Q: A lone tryptophan sits at the edge of this binding site. What protein is it part of, and what is the binder?

A: It belongs to LptC from Chlorobiaceae, the periplasmic protein of the LPS export ABC transporter, or possibly one domain of it. The binder is a 63-residue minibinder. Every structure and every effect on binding described here is predicted by computation, and none is measured.

Q: I have the two sequences.

Target: MPSQESWNVTLVVSDNGRTKTIVSARHAAEYRQGEKQEIRLDGGINVQLINRDGSVTLITAGRGIVHDNQDIEAFDNVVIRSADNTVIRTEHISRSSSNRMIRSDKYVTISGPSRTIRGYGFESDDAMKRYRIFHASGEALSK

Starting binder: DEEDEIFELVRAAYRASGGDFRKITDEDKQAIVRRLRERGRSFVLLIEQDEDGDIRPRFIPFR

Computed backbone of the complex, before any changes:
């Protein structure tokens, strides 16, 4: 049973004073068990990851979880868009706050201006400047 | 107190935007971010918009 519920929310997630993530959602439910807590979000979520260079990675999904160690998960029609317009589509991601890596074990598509790559699983930094796709296949399309 | 000061910064930025978080100016965003940096610590600032269009900010402490 949630300790509190909120509607039409924006969450500013701060790590030692630095704002790294902004999340919006239609509904948020807070859960506490001892010292562990998490915020479960649904009704559609929008996540802004603020990269160290000031650029923003945008994530949309059906629902998500913000953990008290600032790990974030997103589920259901996950779309990740980088500042350079690389787009990743999958059904689930997790983002570790400790090393700022985004991961999925699910089917993934990665689309750029001239190519689409498909795979099962990926990992990436927040800005999607360095990423790896597992079990990859795909077509490159020239301009 | 400190929380009330932060909440007033958020409310002022929200009102200046015409009631739309997406339209908050970069100047107002930077003022909020700077003040949150001075607060330090790890937390979530949760901002709920009620049916009347007012916002209700509050802090959730994180580890």
């Amino acid at each position: 049973m949630p300790s509190q519920e909120s509607w039409n929310v924006t969450l500013v997630v701060s790590d030692n004073g630095r704002t790294k993530t902004i999340v919006s959602a239609r509904h948020a439910a807070e859960y506490r068990q001892g010292e562990k807590q998490e915020i479960r979000l649904d009704g559609g979520i929008n996540v802004q990851l603020i990269n160290r260079d000031g650029s923003v990675t945008l994530i949309t999904a059906g629902r998500g979880i913000v953990h008290d160690n600032q790990d974030i998960e997103a589920f259901d029609n996950v779309v990740i868009r980088s500042a350079d317009n690389t787009v990743i589509r999958t059904e689930h991601i997790s983002r570790s706050s400790s090393n700022r890596m985004i991961r999925s074990d699910k089917y993934v598509t990665i689309s750029g201006p001239s190519r689409t790559i498909r795979g099962y699983g990926f990992e990436s930094d927040d800005a999607m400047k360095r990423y790896r796709i597992f079990h990859a296949s795909g077509e490159a399309l020239s301009k | 107190d400190e929380e009330d000061e932060i909440f007033e910064l958020v409310r002022a930025a929200y009102r200046a935007s015409g009631g739309d978080f997406r339209k908050i100016t970069d100047e107002d965003k930077q003022a909020i971010v700077r003040r949150l940096r001075e607060r330090g610590r790890s937390f979530v600032l949760l901002i709920e918009q009620d049916e009347d269009g007012d916002i209700r900010p509050r802090f959730i402490p994180f580890r």

How do they fit together?

A: The binder's first strand pairs with the target strand that carries the tryptophan, W7. Binder Q49, I47, L45 and F43 make backbone hydrogen bonds to target N8, T10, V12 and S14, respectively. The binder's second helix lies near target V12 and G17, while its second strand and tail reach target E30, Q37 and I39. Each variant is built on the running best and compared with it.

Q: What does L36M+L45M do, in the second helix and first strand?

A: It is predicted to impair binding severely. Binder L36 rests against target V12, and L45 pairs with that residue's backbone. With two methionines, the complex can no longer be modelled with confidence. Flexible chains may fill this space less well than branched leucines, though neither substitution is tested alone.

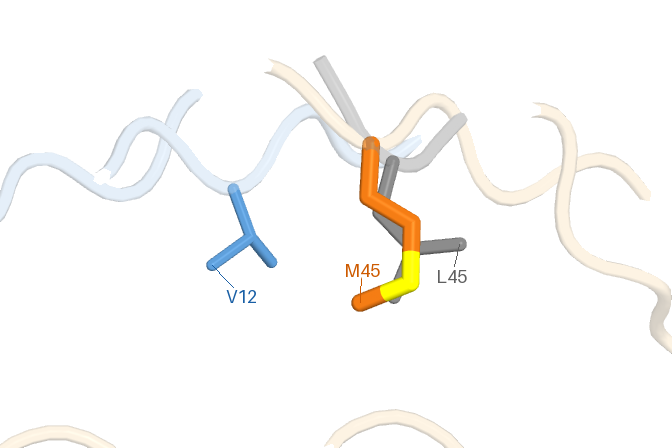
L45M beside target V12, with the old side chain in gray, the new one in orange and target residues in blue. In every panel, a dashed line is a polar contact in that particular model; the text goes by what most predictions agree on, which may be fewer bonds.

Q: And R41K, in the loop before the first strand?

A: This is predicted to be beneficial, and it becomes the running best. Lysine keeps both arginine's positive charge and its backbone hydrogen bonds to target N16 and G17. The unchanged contacts leave the gain unexplained.

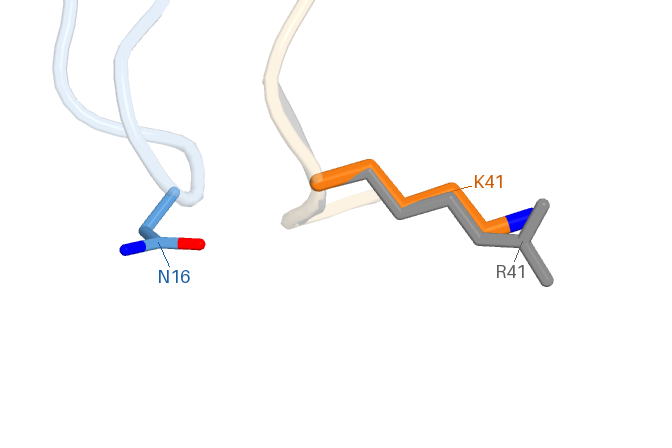
R41K near target N16.

Q: What about I60S, in the second strand?

A: The prediction is strongly deleterious. Binder I60 lies against target E30 and I39, and with serine no reliable binding arrangement emerges. A small polar side chain probably cannot replace the nonpolar surface that isoleucine offers to target I39.

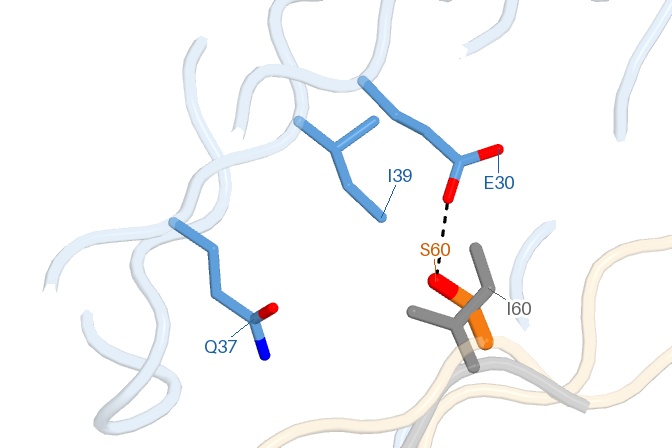
I60S with target E30, Q37 and I39.

Q: How does F43K+L46F fare, both in the first strand?

A: It is predicted to impair binding greatly. Binder F43 pairs with target S14 and leans on it, while L46 touches target L11. The variant's placement is uncertain. Lysine removes an aromatic surface and phenylalanine may crowd target L11, so either could be responsible.

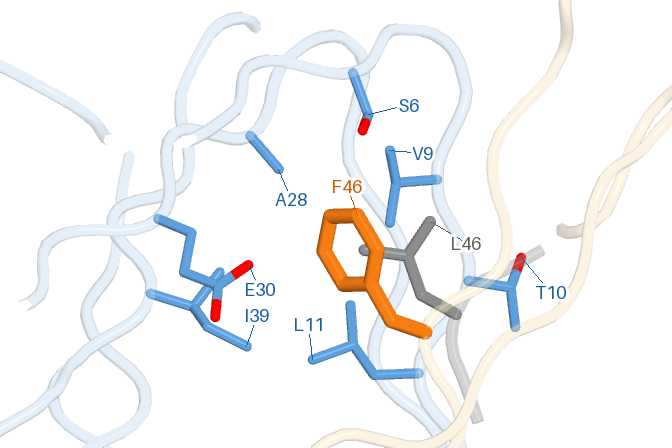
L46F among target residues including V9, L11 and I39.

Q: And L45Y+Q49T, along the same strand?

A: The pair is predicted to be highly deleterious. The original residues pair with the backbone of target V12 and N8, but the variant has no dependable fit. Both replacements generally suit strands, which suggests a problem of side-chain fit, perhaps the bulk of tyrosine.

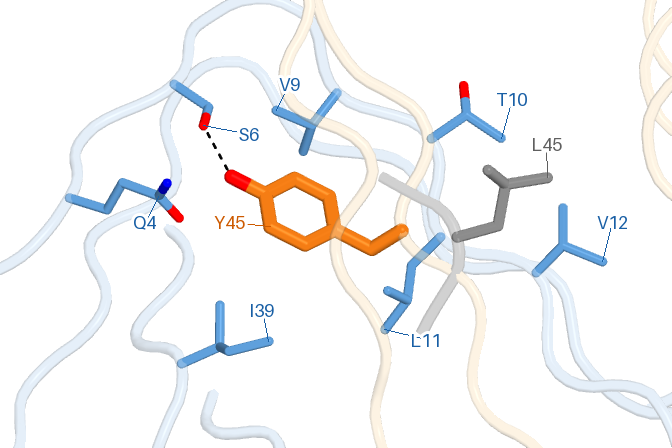
L45Y with target T10, L11, V12 and their neighbors.

Q: What happens with S42N+F43R, at the start of that strand?

A: Binding is predicted to suffer badly. Binder S42 hydrogen-bonds to target Q70 and the backbone of N16, whereas asparagine makes no lasting contact. Binder R43 keeps the backbone bond to target S14, but its side chain lies against Q70 instead.

Binder K41 also loses its bond to target G17, and F21 and F62 lose contacts, despite a few gains elsewhere. Together, the substitutions seem to loosen this end of the pairing.

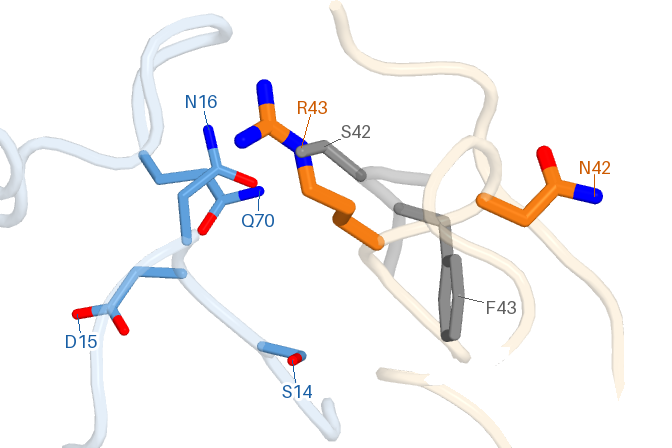
S42N+F43R with target S14, D15, N16 and Q70.

Q: What of I47V+R63N, in the first strand and at the tail's tip?

A: This variant is predicted to impair binding sharply. Valine retains the backbone bond to target T10, and binder residue 63 only grazes target D68 before and after. The contacts do not account for the drop, though losing a methyl group or a positive charge near D68 could contribute.

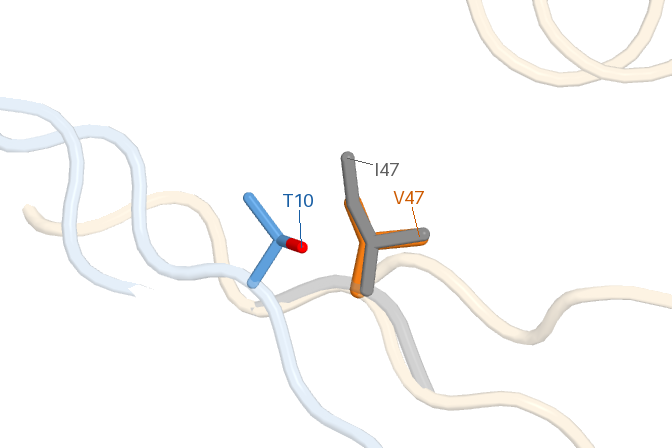
I47V beside target T10.

Q: And V33P, in the second helix?

A: It is predicted to be very deleterious. Binder V33 has no stable target contact. Proline touches target R18 and T19, and binder R37 settles against G17, but binder V44 loses target I39 and F62 loses Q70. Proline lacks the amide hydrogen that a helix needs, so it may distort the binder enough to outweigh the new contacts.

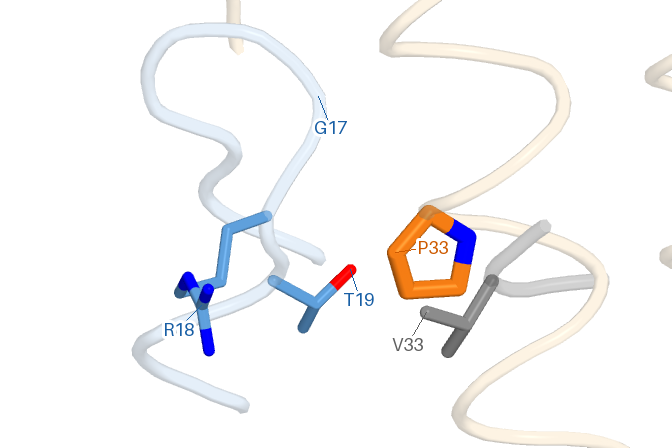
V33P with target G17, R18 and T19.

Q: What does G40H do, in the loop after that helix?

A: It is predicted to impair binding heavily. Both residues merely brush target N16 and G17, but the interface shifts elsewhere. Binder F21 loses target I22, V44 trades target I39 for Q70, and E48 trades target W7 for Q4. Binder R22 also approaches the like-charged target R26. Glycine may allow a turn that histidine cannot easily adopt.

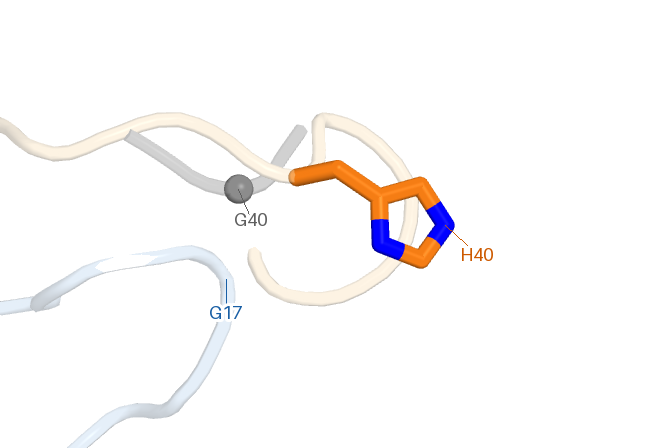
G40H near target G17, with the old binder laid onto the new pose.

Q: How about F21A+I47T, in an earlier loop and the first strand?

A: A large loss of binding is predicted. Binder F21 covers target T10 and I22, and I47 pairs with T10. The variant cannot be placed with any assurance. Both substitutions remove nonpolar surface around target T10, which plausibly explains the result.

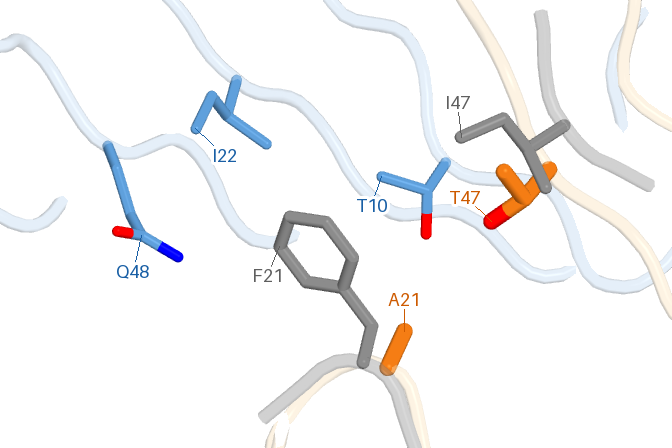
F21A+I47T with target T10, I22 and Q48, with the variant laid onto the earlier design's pose.

Q: And K41L+I47H?

A: This too is predicted to be strongly deleterious. Binder K41 bonds to the backbone of target N16 and G17, and I47 to that of T10, but the variant yields no trustworthy complex. It removes a loop charge and puts a polar ring in the strand, and their effects cannot be separated.

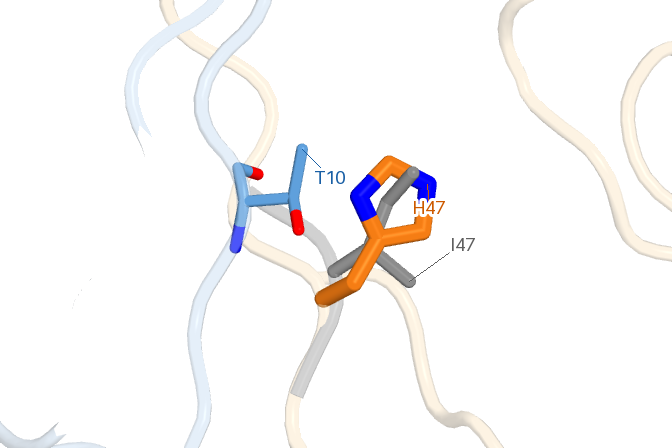
I47H beside target T10.

Q: What is the outcome of F21P+E48F?

A: They are predicted to impair binding drastically, leaving the binder's position unresolved. Proline removes the ring that covers target T10 and I22 and may constrain the loop. Binder E48 touches target S6 and hydrogen-bonds to the backbone of W7, a bond that phenylalanine's side chain cannot make.

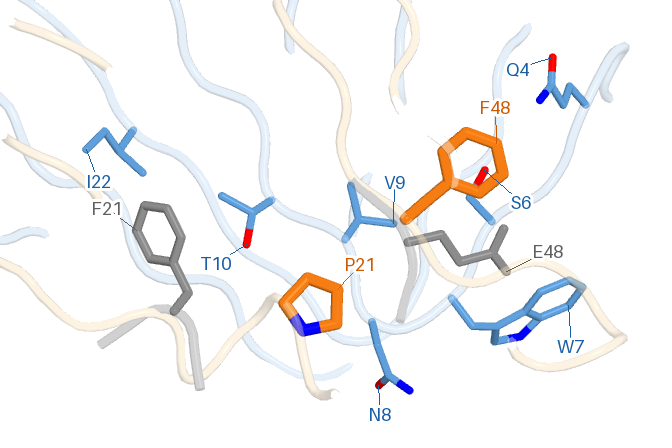
F21P+E48F with target residues including S6, W7, T10 and I22.

Q: What about F62Y, in the tail?

A: It is predicted to be deleterious. Binder F62 nestles among target Q37, I39, V66, H67, D68 and Q70, while tyrosine lies against V13 and D15 instead. Binder V44, E48 and Q49 lose their holds on target I39, W7 and N8, although new contacts form, including binder Y14 with target T10. The pocket appears to accommodate the added hydroxyl poorly.

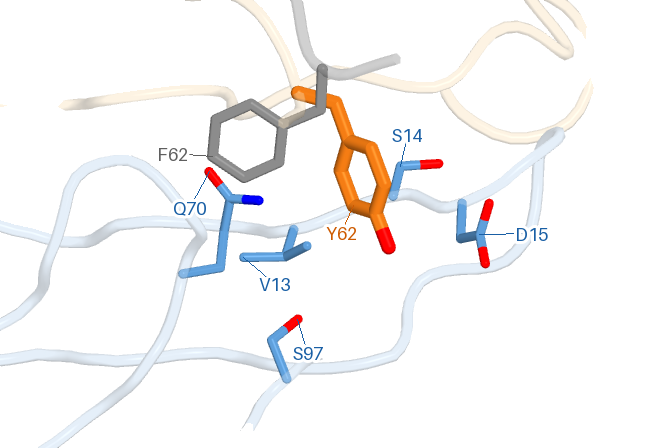
F62Y with target V13, S14, D15 and Q70, with the old binder laid onto the new pose.

Q: And I47N by itself?

A: The predicted effect is severely deleterious, and no convincing bound arrangement remains. Binder I47 bonds to target T10 through its backbone, which asparagine could in principle do too. Isoleucine's nonpolar bulk and preference for strands probably help hold that backbone in place.

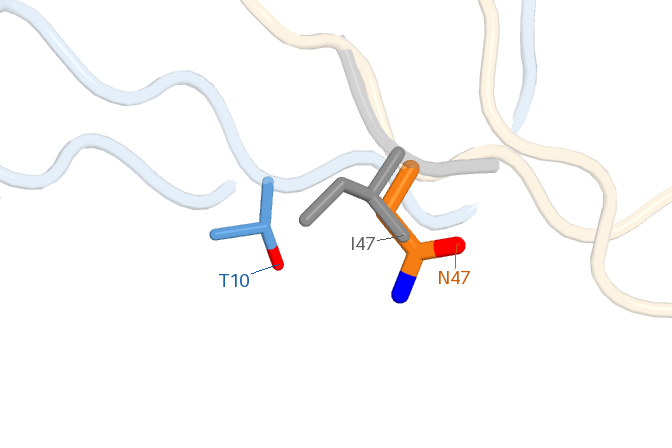
I47N beside target T10.

Q: What does V33F+R37Y do, both in the second helix?

A: It is predicted to improve binding and becomes the running best, retaining K41. Where valine has no steady partner, binder F33 reaches target T19 and I22. Binder R37 only skims target G17, whereas Y37 bonds to its backbone and lies against G17 and R18. The rings seem to close a gap between helix and target, though neither can take sole credit.

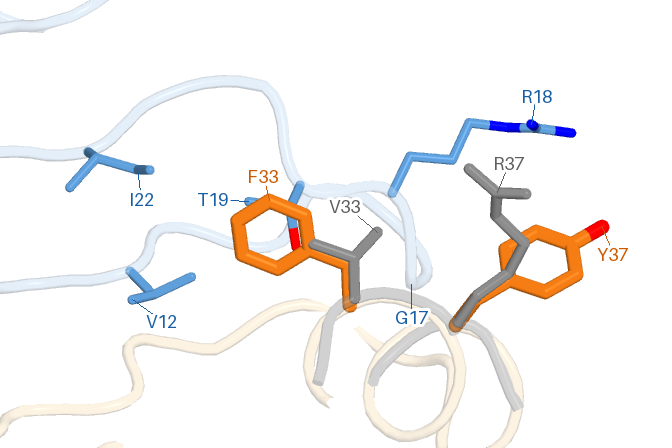
V33F+R37Y with target V12, G17, R18, T19 and I22.

Q: And K29L+Y37D, in the same helix?

A: The pair is predicted to be beneficial and is carried forward as the running best. Binder K29 has no persistent contact, and leucine just reaches target I22. Binder D37 gives up tyrosine's backbone bond to target G17 and its contact with R18, but stays against G17 and hydrogen-bonds to both the backbone and side chain of T19.

Target V12 also gains packing from binder L36 and loses it from L45. Aspartate's short, hydrogen-bond-accepting side chain looks well matched to T19, but L29 may contribute too.

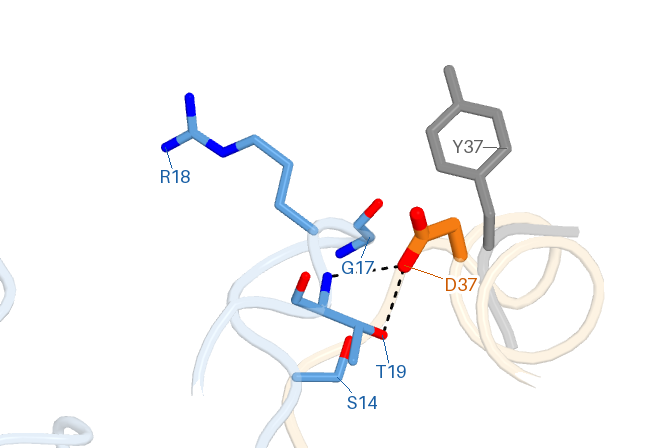
Y37D with target S14, G17, R18 and T19.

Q: How does S42E+R58P fare, with one substitution in each strand?

A: It is predicted to impair binding profoundly, with no credible complex. Binder S42 bonds to the backbone of target N16, where glutamate may be too long. Binder R58 touches target Q4, hydrogen-bonds to S6 and forms a salt bridge with E30. Proline can supply neither polar interaction and may disrupt the strand.

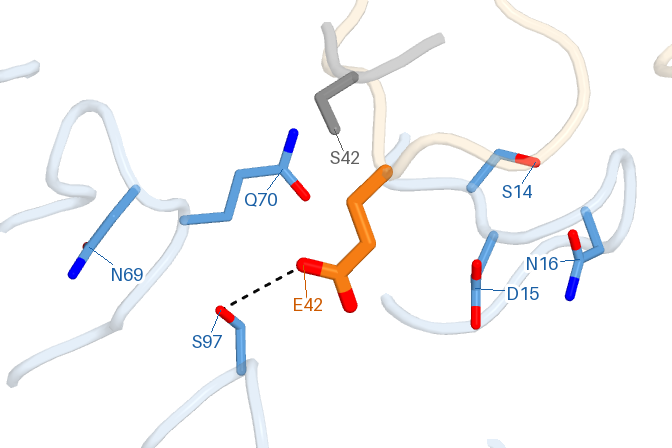
S42E with target residues including D15, N16 and Q70.

Q: And I47V+Q49M, in the first strand?

A: This is predicted to be deleterious. Valine again keeps the backbone bond to target T10. Methionine loses glutamine's backbone bond to target N8 and only brushes W7 and N8, although binder E48 gains contact with target V9. The pairing may fray at this end, but valine could share the blame, since every variant replacing binder I47 is predicted to bind worse.

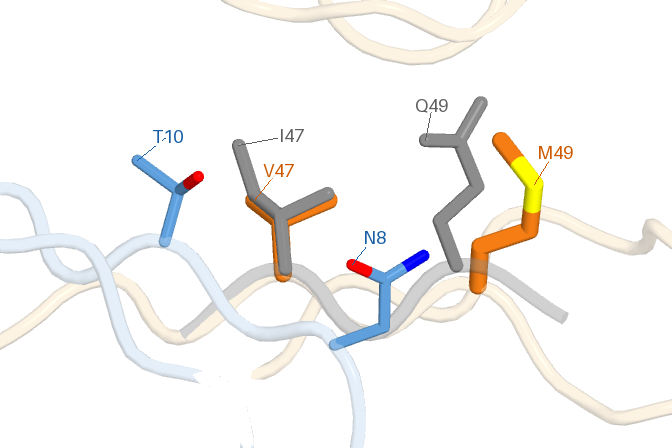
I47V+Q49M with target N8 and T10.

Q: Which design comes out best overall?

A: The one carrying K29L+V33F+R37D+R41K relative to the start. It is predicted to bind far better than the starting binder, with a confidently modelled interface.

Its sequence: DEEDEIFELVRAAYRASGGDFRKITDEDLQAIFRRLDERGKSFVLLIEQDEDGDIRPRFIPFR

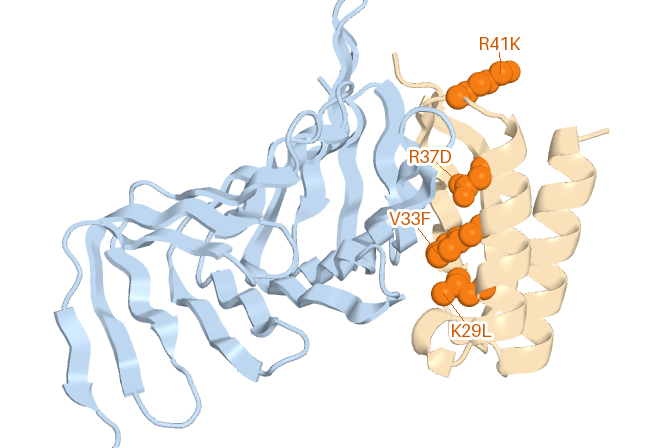
The whole final complex, with the target in pale blue, the binder in pale orange and side chains that differ from the start as orange spheres.

Q: What does this target want from a binder?

A: The predictions favor an intact strand pairing along target N8 to S14, continued by binder K41 and S42 at target N16 and G17. That strand does best with nonpolar side chains at binder 43 to 47, especially isoleucine at 47, flanked by a small serine at 42 and polar E48 and Q49.

Beside it, they favor nonpolar cover from binder F21, F33 and L36 over target T10, V12 and I22, and a short hydrogen-bond acceptor, D37, facing target T19. Across the strand, they favor binder R58 opposite target E30, I60 against target I39, and phenylalanine at 62 in the pocket by target V66. Many of these preferences rest on paired substitutions and remain tentative.

The predictions argue against small polar replacements for binder I47 or I60, a hydroxyl on F62, proline in the second helix, and a bulky residue in place of G40.